Designing a minibinder for D,D-heptose 1,7-bisphosphate phosphatase

The target is D,D-heptose 1,7-bisphosphate phosphatase from Comamonas.

Target sequence: MKVVVFDYLGSIDPDSVGAVMDVSTWQAQPGIADAIAHLNHHGWHVVQAVNQPGLGRGSLEIAELTAVQQRLQKILNAAGGRIEAFFFCPHAPEEHCDCRKPAPGLLLQIAARCGVAPQELWVVGLCQAHIQAGLAVGAKVALVMPDPSLHIDCTPCAQSPLPRYANWMALAHALAPD

Starting binder: GRKFTAEDGLEMVRNFYGEELDEELEELAEEAVENYDDEDSFQKFAAQFWDKDALKEYLKELLEKLR

In silico complex, binder last:
Amino acid sequence: MKVVVFDYLGSIDPDSVGAVMDVSTWQAQPGIADAIAHLNHHGWHVVQAVNQPGLGRGSLEIAELTAVQQRLQKILNAAGGRIEAFFFCPHAPEEHCDCRKPAPGLLLQIAARCGVAPQELWVVGLCQAHIQAGLAVGAKVALVMPDPSLHIDCTPCAQSPLPRYANWMALAHALAPD
Amino acid sequence: GRKFTAEDGLEMVRNFYGEELDEELEELAEEAVENYDDEDSFQKFAAQFWDKDALKEYLKELLEKLR
């Protein structure tokens, strides 16, 4: 089974300081719908693993999160793709849970639900916590970094450079060549 | 921070599926709330809202442990 795990896919990182989830201004990341559709059509199962600390802090309501996820699914469906599952951690950092990335809990749940070893997952995105969670479970990781001036601290995997792609479609073609 | 429960998971299921929520899915989710009302149950629910057939299968598996 081919499984790829994305982080947040919108215009706002829900884990950033002062993040406000406003459905009216929320936009999907450029190219994500076509990339996910391409992966799905090549036999990839697409899931999300997202830190949502606003839920634990009370600054985000469940209905607001649900509205964003429904809009995302509608955008993906229009392109012929879908996200199979949405895993998230609702905890604020001070709760010290097992699921808030870079802790491995969400990825372990995904692997167990999909019936794969954690090492079989692809964990892809930009955010340091997301990539570090992937490395912690021994997953395959890839960076999507449109701005080459951006840097991610890749410790503990400093011994090998990570695969890096300029955009979502470039990653999708690398994982699923035509 | 606020403690999340299986009832919060049921709210997410109802909000996410809306008019697509069918009687079987609602019954499975309500039965799960009765048996798994703790923080661990919330994460199991919240992690599972993808398509309703897959969610039904997950909830049936979860509840099978009670038999």

All structures and binding effects here are computed predictions, not measurements.

1. The first design is p.Phe16Met/p.Ala46Val. Binder Phe16, in helix 1, rests against target Thr66, Gln69 and Gln70, while the loop residue Ala46 touches target Phe88. The pair is predicted to be harmless, and the starting binder remains the parent. Met16 keeps the Thr66 contact and a backbone hydrogen bond to Gln70, and Val46 still meets Phe88. New contacts from binder Gln48 and Trp50 may offset the lost packing.

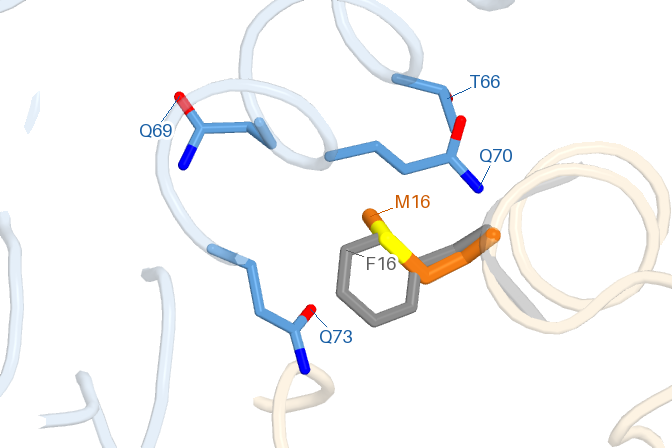
Binder replacement p.Phe16Met near target Thr66, Gln69, Gln70 and Gln73, with the old side chain gray, the new one orange and target residues blue. In every panel, a dashed line is a polar contact in that particular model; the description keeps to bonds found in a majority of the models.

2. Design p.Phe16Asn/p.Ala46Met changes the same residues, which face the target's Thr66 helix and Phe88. The modelled interface deteriorates, and the parent stays. No reliable binding arrangement emerges. Small, polar asparagine may cover the helix poorly, or methionine may crowd the loop.

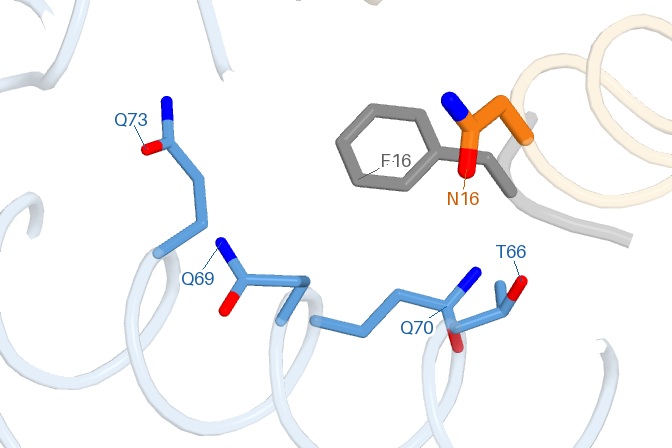
Replacement p.Phe16Asn beside target Thr66, Gln69, Gln70 and Gln73.

3. In p.Met12Gln/p.Tyr58Val, the outgoing Met12 of helix 1 contacts target Ile62, Leu65 and Phe88, and Tyr58 of helix 4 lies against target Arg113. This design is predicted to destabilize the complex and is dropped. Its placement on the target is uncertain. Plausibly, a polar amide suits the hydrophobic patch poorly, or valine is too short to reach Arg113.

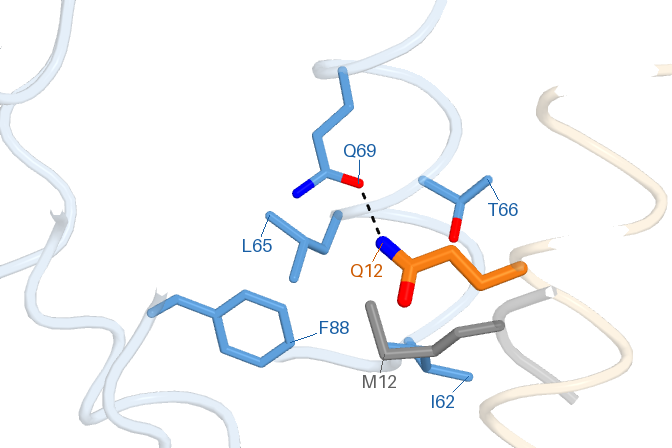
Replacement p.Met12Gln among target Ile62, Leu65, Thr66, Gln69 and Phe88.

4. Design p.Ala47Val/p.Gln48Met alters the binder's strand, where Ala47 touches target Phe87 and Gln48 only grazes target Phe86. The modelled interface improves, making this the new parent. Val47 retains Phe87, while Met48 packs against Phe86 and forms a backbone hydrogen bond with it. Binder Met12 also reaches Phe86. Valine favors strands and methionine suits an aromatic neighbor, so both may help the two strands pair.

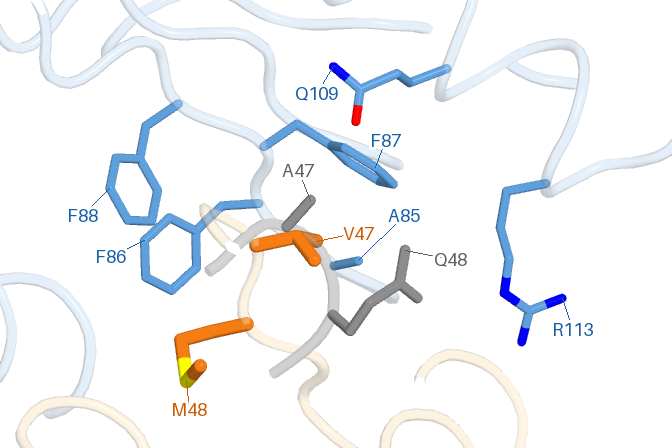
Replacements p.Ala47Val/p.Gln48Met along target Ala85, Phe86, Phe87 and Phe88.

5. Next comes p.Asp40Ile/p.Asp51Met. Binder Asp40, in helix 3, has no consistent target contact, and the loop residue Asp51 brushes target Arg82. The replacements are predicted to be harmful and are not kept. Ile40 finds no partner, Met51 merely skims target Glu84, and contacts with target Pro90 and His91 are lost elsewhere. Removing negative charge near Arg82 may contribute.

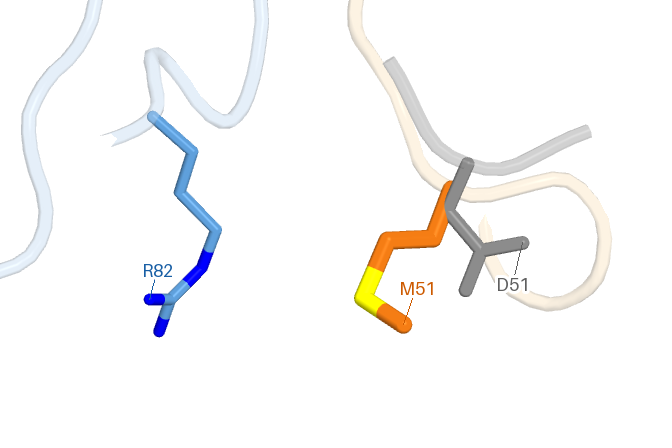
Replacement p.Asp51Met near target Arg82.

6. Design p.Arg2Ala/p.Met12Asp replaces Arg2, whose backbone bonds to target Gly56 near the binder's N-terminus, and Met12, which now touches target Ile62, Leu65, Phe86 and Phe88. Here the modelled interface deteriorates sharply, leaving the parent in place. The binder cannot be positioned with confidence. Burying a charge in that hydrophobic patch is a likely cause, though losing Arg2 could also matter.

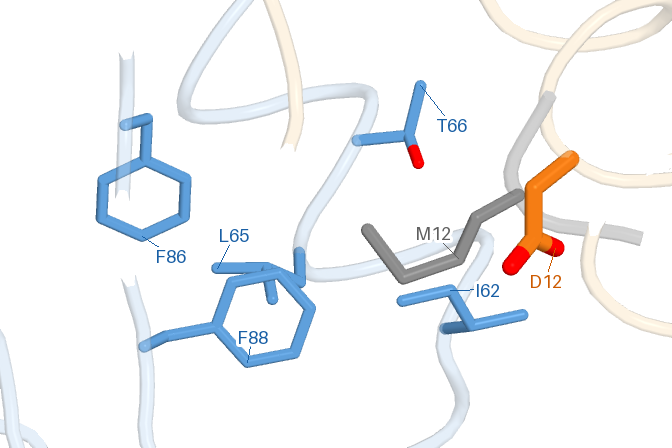
Replacement p.Met12Asp among target Ile62, Leu65, Thr66, Phe86 and Phe88.

7. In p.Gly9Arg/p.Ala46Ser, binder Gly9 of helix 1 has no regular target partner, whereas Ala46 touches target Phe88 and Pro90 and bonds backbone to backbone with Phe88. The design is predicted to stabilize the complex and becomes the parent. Ser46 preserves both Phe88 interactions, Arg9 makes no lasting contact, and binder Asn15 gains a hydrogen bond to target Thr66. The contacts explain little, but replacing glycine may steady the helix.

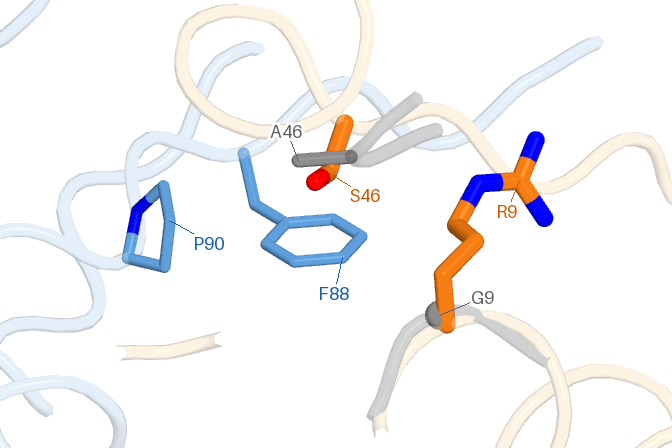
Replacements p.Gly9Arg/p.Ala46Ser, with target Phe88 and Pro90.

8. Design p.Phe16Leu/p.Val47Phe removes the binder's ring from target Thr66, Gln69 and Gln70 and enlarges the residue touching target Phe87. It is predicted to be very harmful, so the parent stands. Leu16 holds only Gln70, while Phe47 still meets Phe87. Binder Asn15 loses its bond to Thr66, and Trp50 shifts away from target Leu76 and Arg82. Leucine may cover too little of the helix, or the new ring may displace the strand.

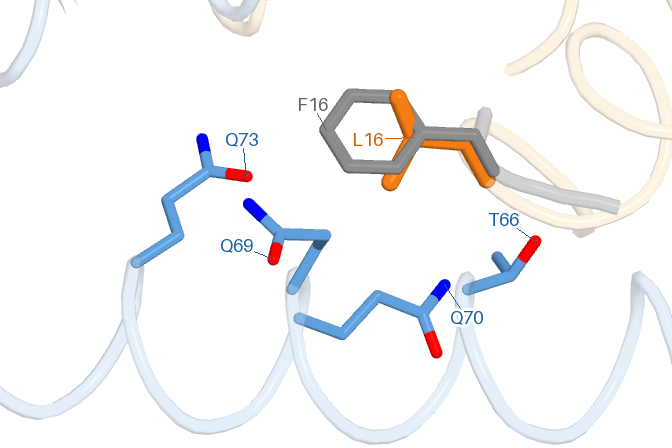
Replacement p.Phe16Leu beside target Thr66, Gln69, Gln70 and Gln73.

9. Design p.Glu11Ala/p.Phe16Tyr lies within helix 1, where Glu11 leans on target Ile62 and Phe16 spans target Thr66, Gln69 and Gln70. The modelled interface is essentially unchanged, and the parent is retained. Tyr16 keeps the ring's contacts and adds a hydrogen bond to target Gln73, but Ala11 hardly reaches Ile62. A gain and a loss may cancel, or neither may matter much.

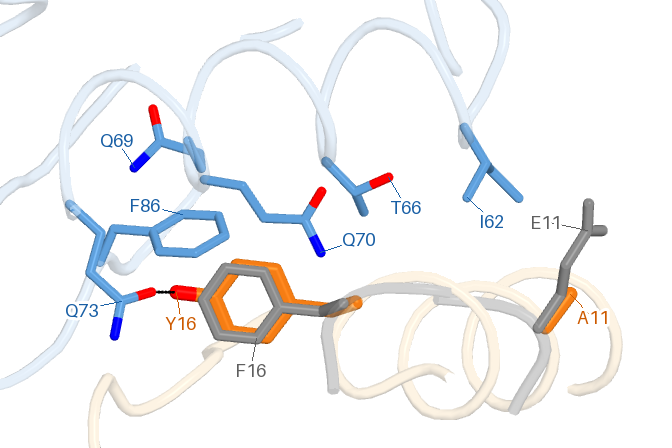
Replacements p.Glu11Ala/p.Phe16Tyr, with target Ile62, Thr66, Gln69, Gln70 and Gln73.

10. In p.Met48Tyr/p.Trp50Val, binder Met48 pairs with the backbone of target Phe86. Trp50, in the following loop, covers target Leu72, Gln73, Leu76, Arg82 and Ile83 and bonds to the Glu84 backbone. Together the replacements are predicted to destabilize the complex, and neither is kept. Tyr48 adds packing against Phe86 and Phe88, but Val50 retains only Gln73 and the backbone bond. Valine probably gives up tryptophan's broad contact without offering a substitute.

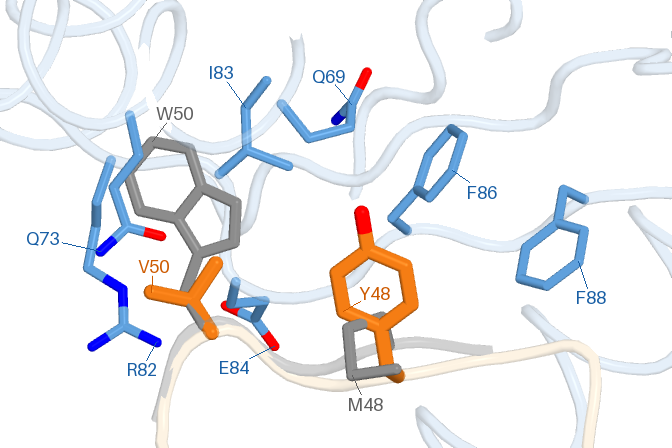
Replacements p.Met48Tyr/p.Trp50Val, with target Gln73, Arg82, Ile83, Glu84, Phe86 and Phe88.

11. Design p.Phe16Arg/p.Met48Phe changes the binder's ring on the Thr66 helix and its strand residue paired with target Phe86. A large deterioration of the modelled interface follows, and the parent is unchanged. Arg16 bonds to target Gln73 but abandons Thr66, Gln69 and Gln70, while Phe48 packs against Phe86 and Phe88. Lost helix coverage is a likely cause, although an aromatic residue at 48 again accompanies a decline.

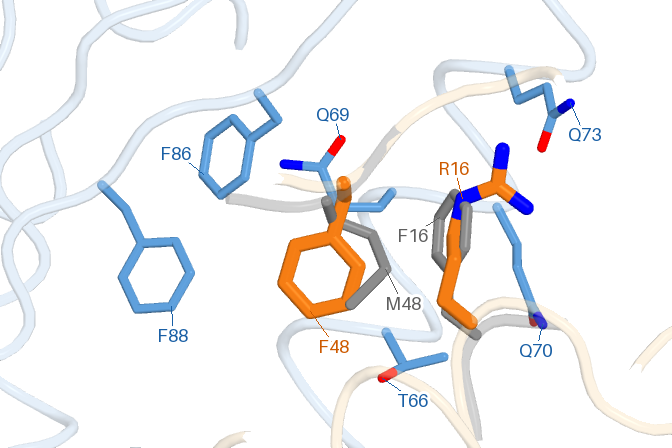
Replacements p.Phe16Arg/p.Met48Phe, with target Thr66, Gln69, Gln70, Gln73, Phe86 and Phe88.

12. Design p.Phe42Leu/p.Trp50Glu replaces Phe42 of helix 3, which has no persistent target contact in this parent, and Trp50, which spreads across target Leu72, Gln73, Leu76, Arg82 and Ile83. The pair is predicted to be helpful and is carried forward. Glu50 forms a salt bridge with Arg82, touches Gln73 and Glu84, and keeps the backbone bond. Leu42 stays off the target, while nearby binder Glu39 and Gln43 gain hydrogen bonds to target His91 and the Phe88 backbone. Charge pairing may supply the compensation that valine lacks at 50, though Leu42 could help indirectly.

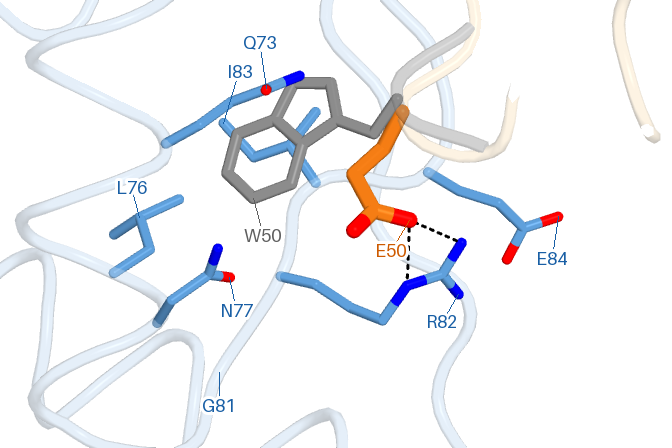
Replacement p.Trp50Glu near target Gln73, Leu76, Arg82, Ile83 and Glu84.

13. In p.Glu11Met/p.Phe45Leu, binder Glu11 rests on target Ile62, and Phe45 of helix 3 has no steady partner on the target. The modelled interface improves, and this design becomes the parent. Met11 also touches Ile62, and Leu45 remains clear of the target. A nonpolar side chain probably suits isoleucine better than a carboxylate does, but Leu45 may instead act through the binder's own fold.

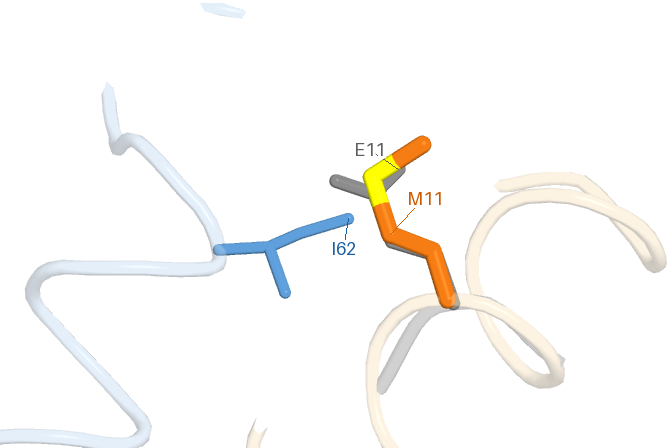
Replacement p.Glu11Met beside target Ile62.

14. Design p.Ser46Pro/p.Tyr58Phe changes binder Ser46, which shares a backbone hydrogen bond with target Phe88, and Tyr58, which lies on target Arg113. It is predicted to destabilize the complex severely and is discarded. No dependable structure of the complex results. Proline lacks a backbone NH and restricts the chain, so it probably disrupts strand pairing, though the missing tyrosine hydroxyl may also count.

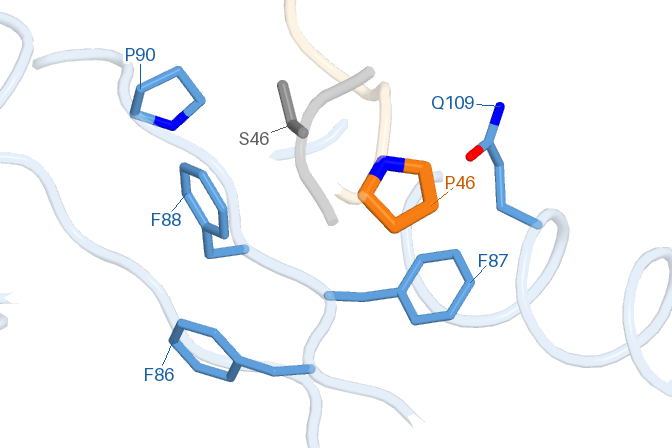
Replacement p.Ser46Pro near target Phe86, Phe87, Phe88, Pro90 and Gln109.

15. In p.Phe4Leu/p.Glu50Tyr, Phe4 of the binder's N-terminal loop sits among target Leu55, Ile62, Phe88 and Pro90, and Glu50 pairs with target Arg82. These replacements are predicted to be strongly harmful, so the parent is kept. Leu4 no longer reaches Phe88, and Tyr50 loses the salt bridge without recovering tryptophan's wide coverage. Either loss could explain the result.

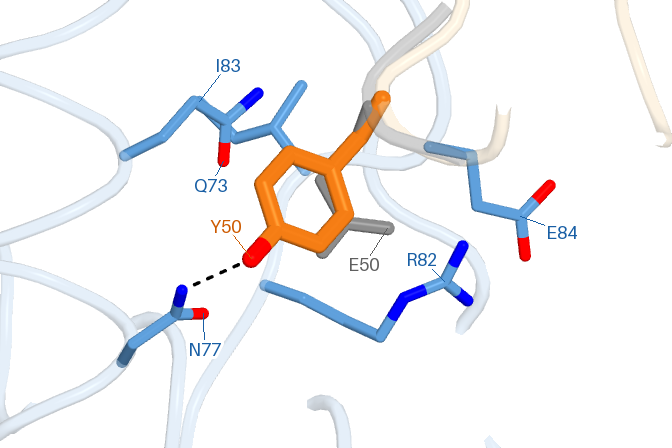
Replacement p.Glu50Tyr near target Gln73, Asn77, Arg82, Ile83 and Glu84.

The best design overall is design 13, which carries p.Gly9Arg/p.Glu11Met/p.Phe42Leu/p.Phe45Leu/p.Ala46Ser/p.Ala47Val/p.Gln48Met/p.Trp50Glu. Its interface is confidently modelled and predicted to be far better than the starting one.

Final binder: GRKFTAEDRLMMVRNFYGEELDEELEELAEEAVENYDDEDSLQKLSVMFEDKDALKEYLKELLEKLR

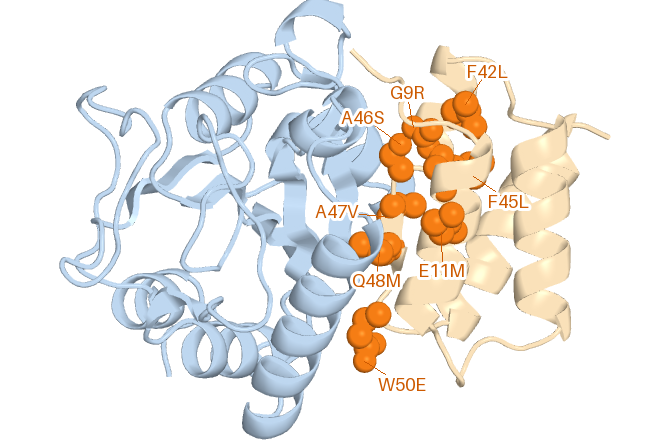
The final complex, with the target pale blue, the binder pale orange and side chains that differ from the start as orange spheres.

Because replacements come in pairs, single-position preferences are inferences. The predictions favor nonpolar coverage of the target patch around Ile62 and Phe88, supplied by binder Phe4, Met11 and Met12. At binder position 16, they favor a side chain that stays on target Thr66: phenylalanine serves, and tyrosine and methionine appear tolerated.

They also favor backbone pairing with target Glu84, Phe86 and Phe88. On the binder, this goes with a small residue such as serine at 46, valine at 47, flexible methionine at 48 and glutamate at 50 to meet target Arg82. Around the edges, binder Arg2, Gln43 and Tyr58 contact target Gly56, Gln109 and Arg113, respectively.

The predictions disfavor designs with polar or charged residues at 12; asparagine, leucine or arginine at 16; proline or methionine at 46; aromatic rings at 47 or 48; or a residue at 50 that offers neither broad packing nor a salt bridge.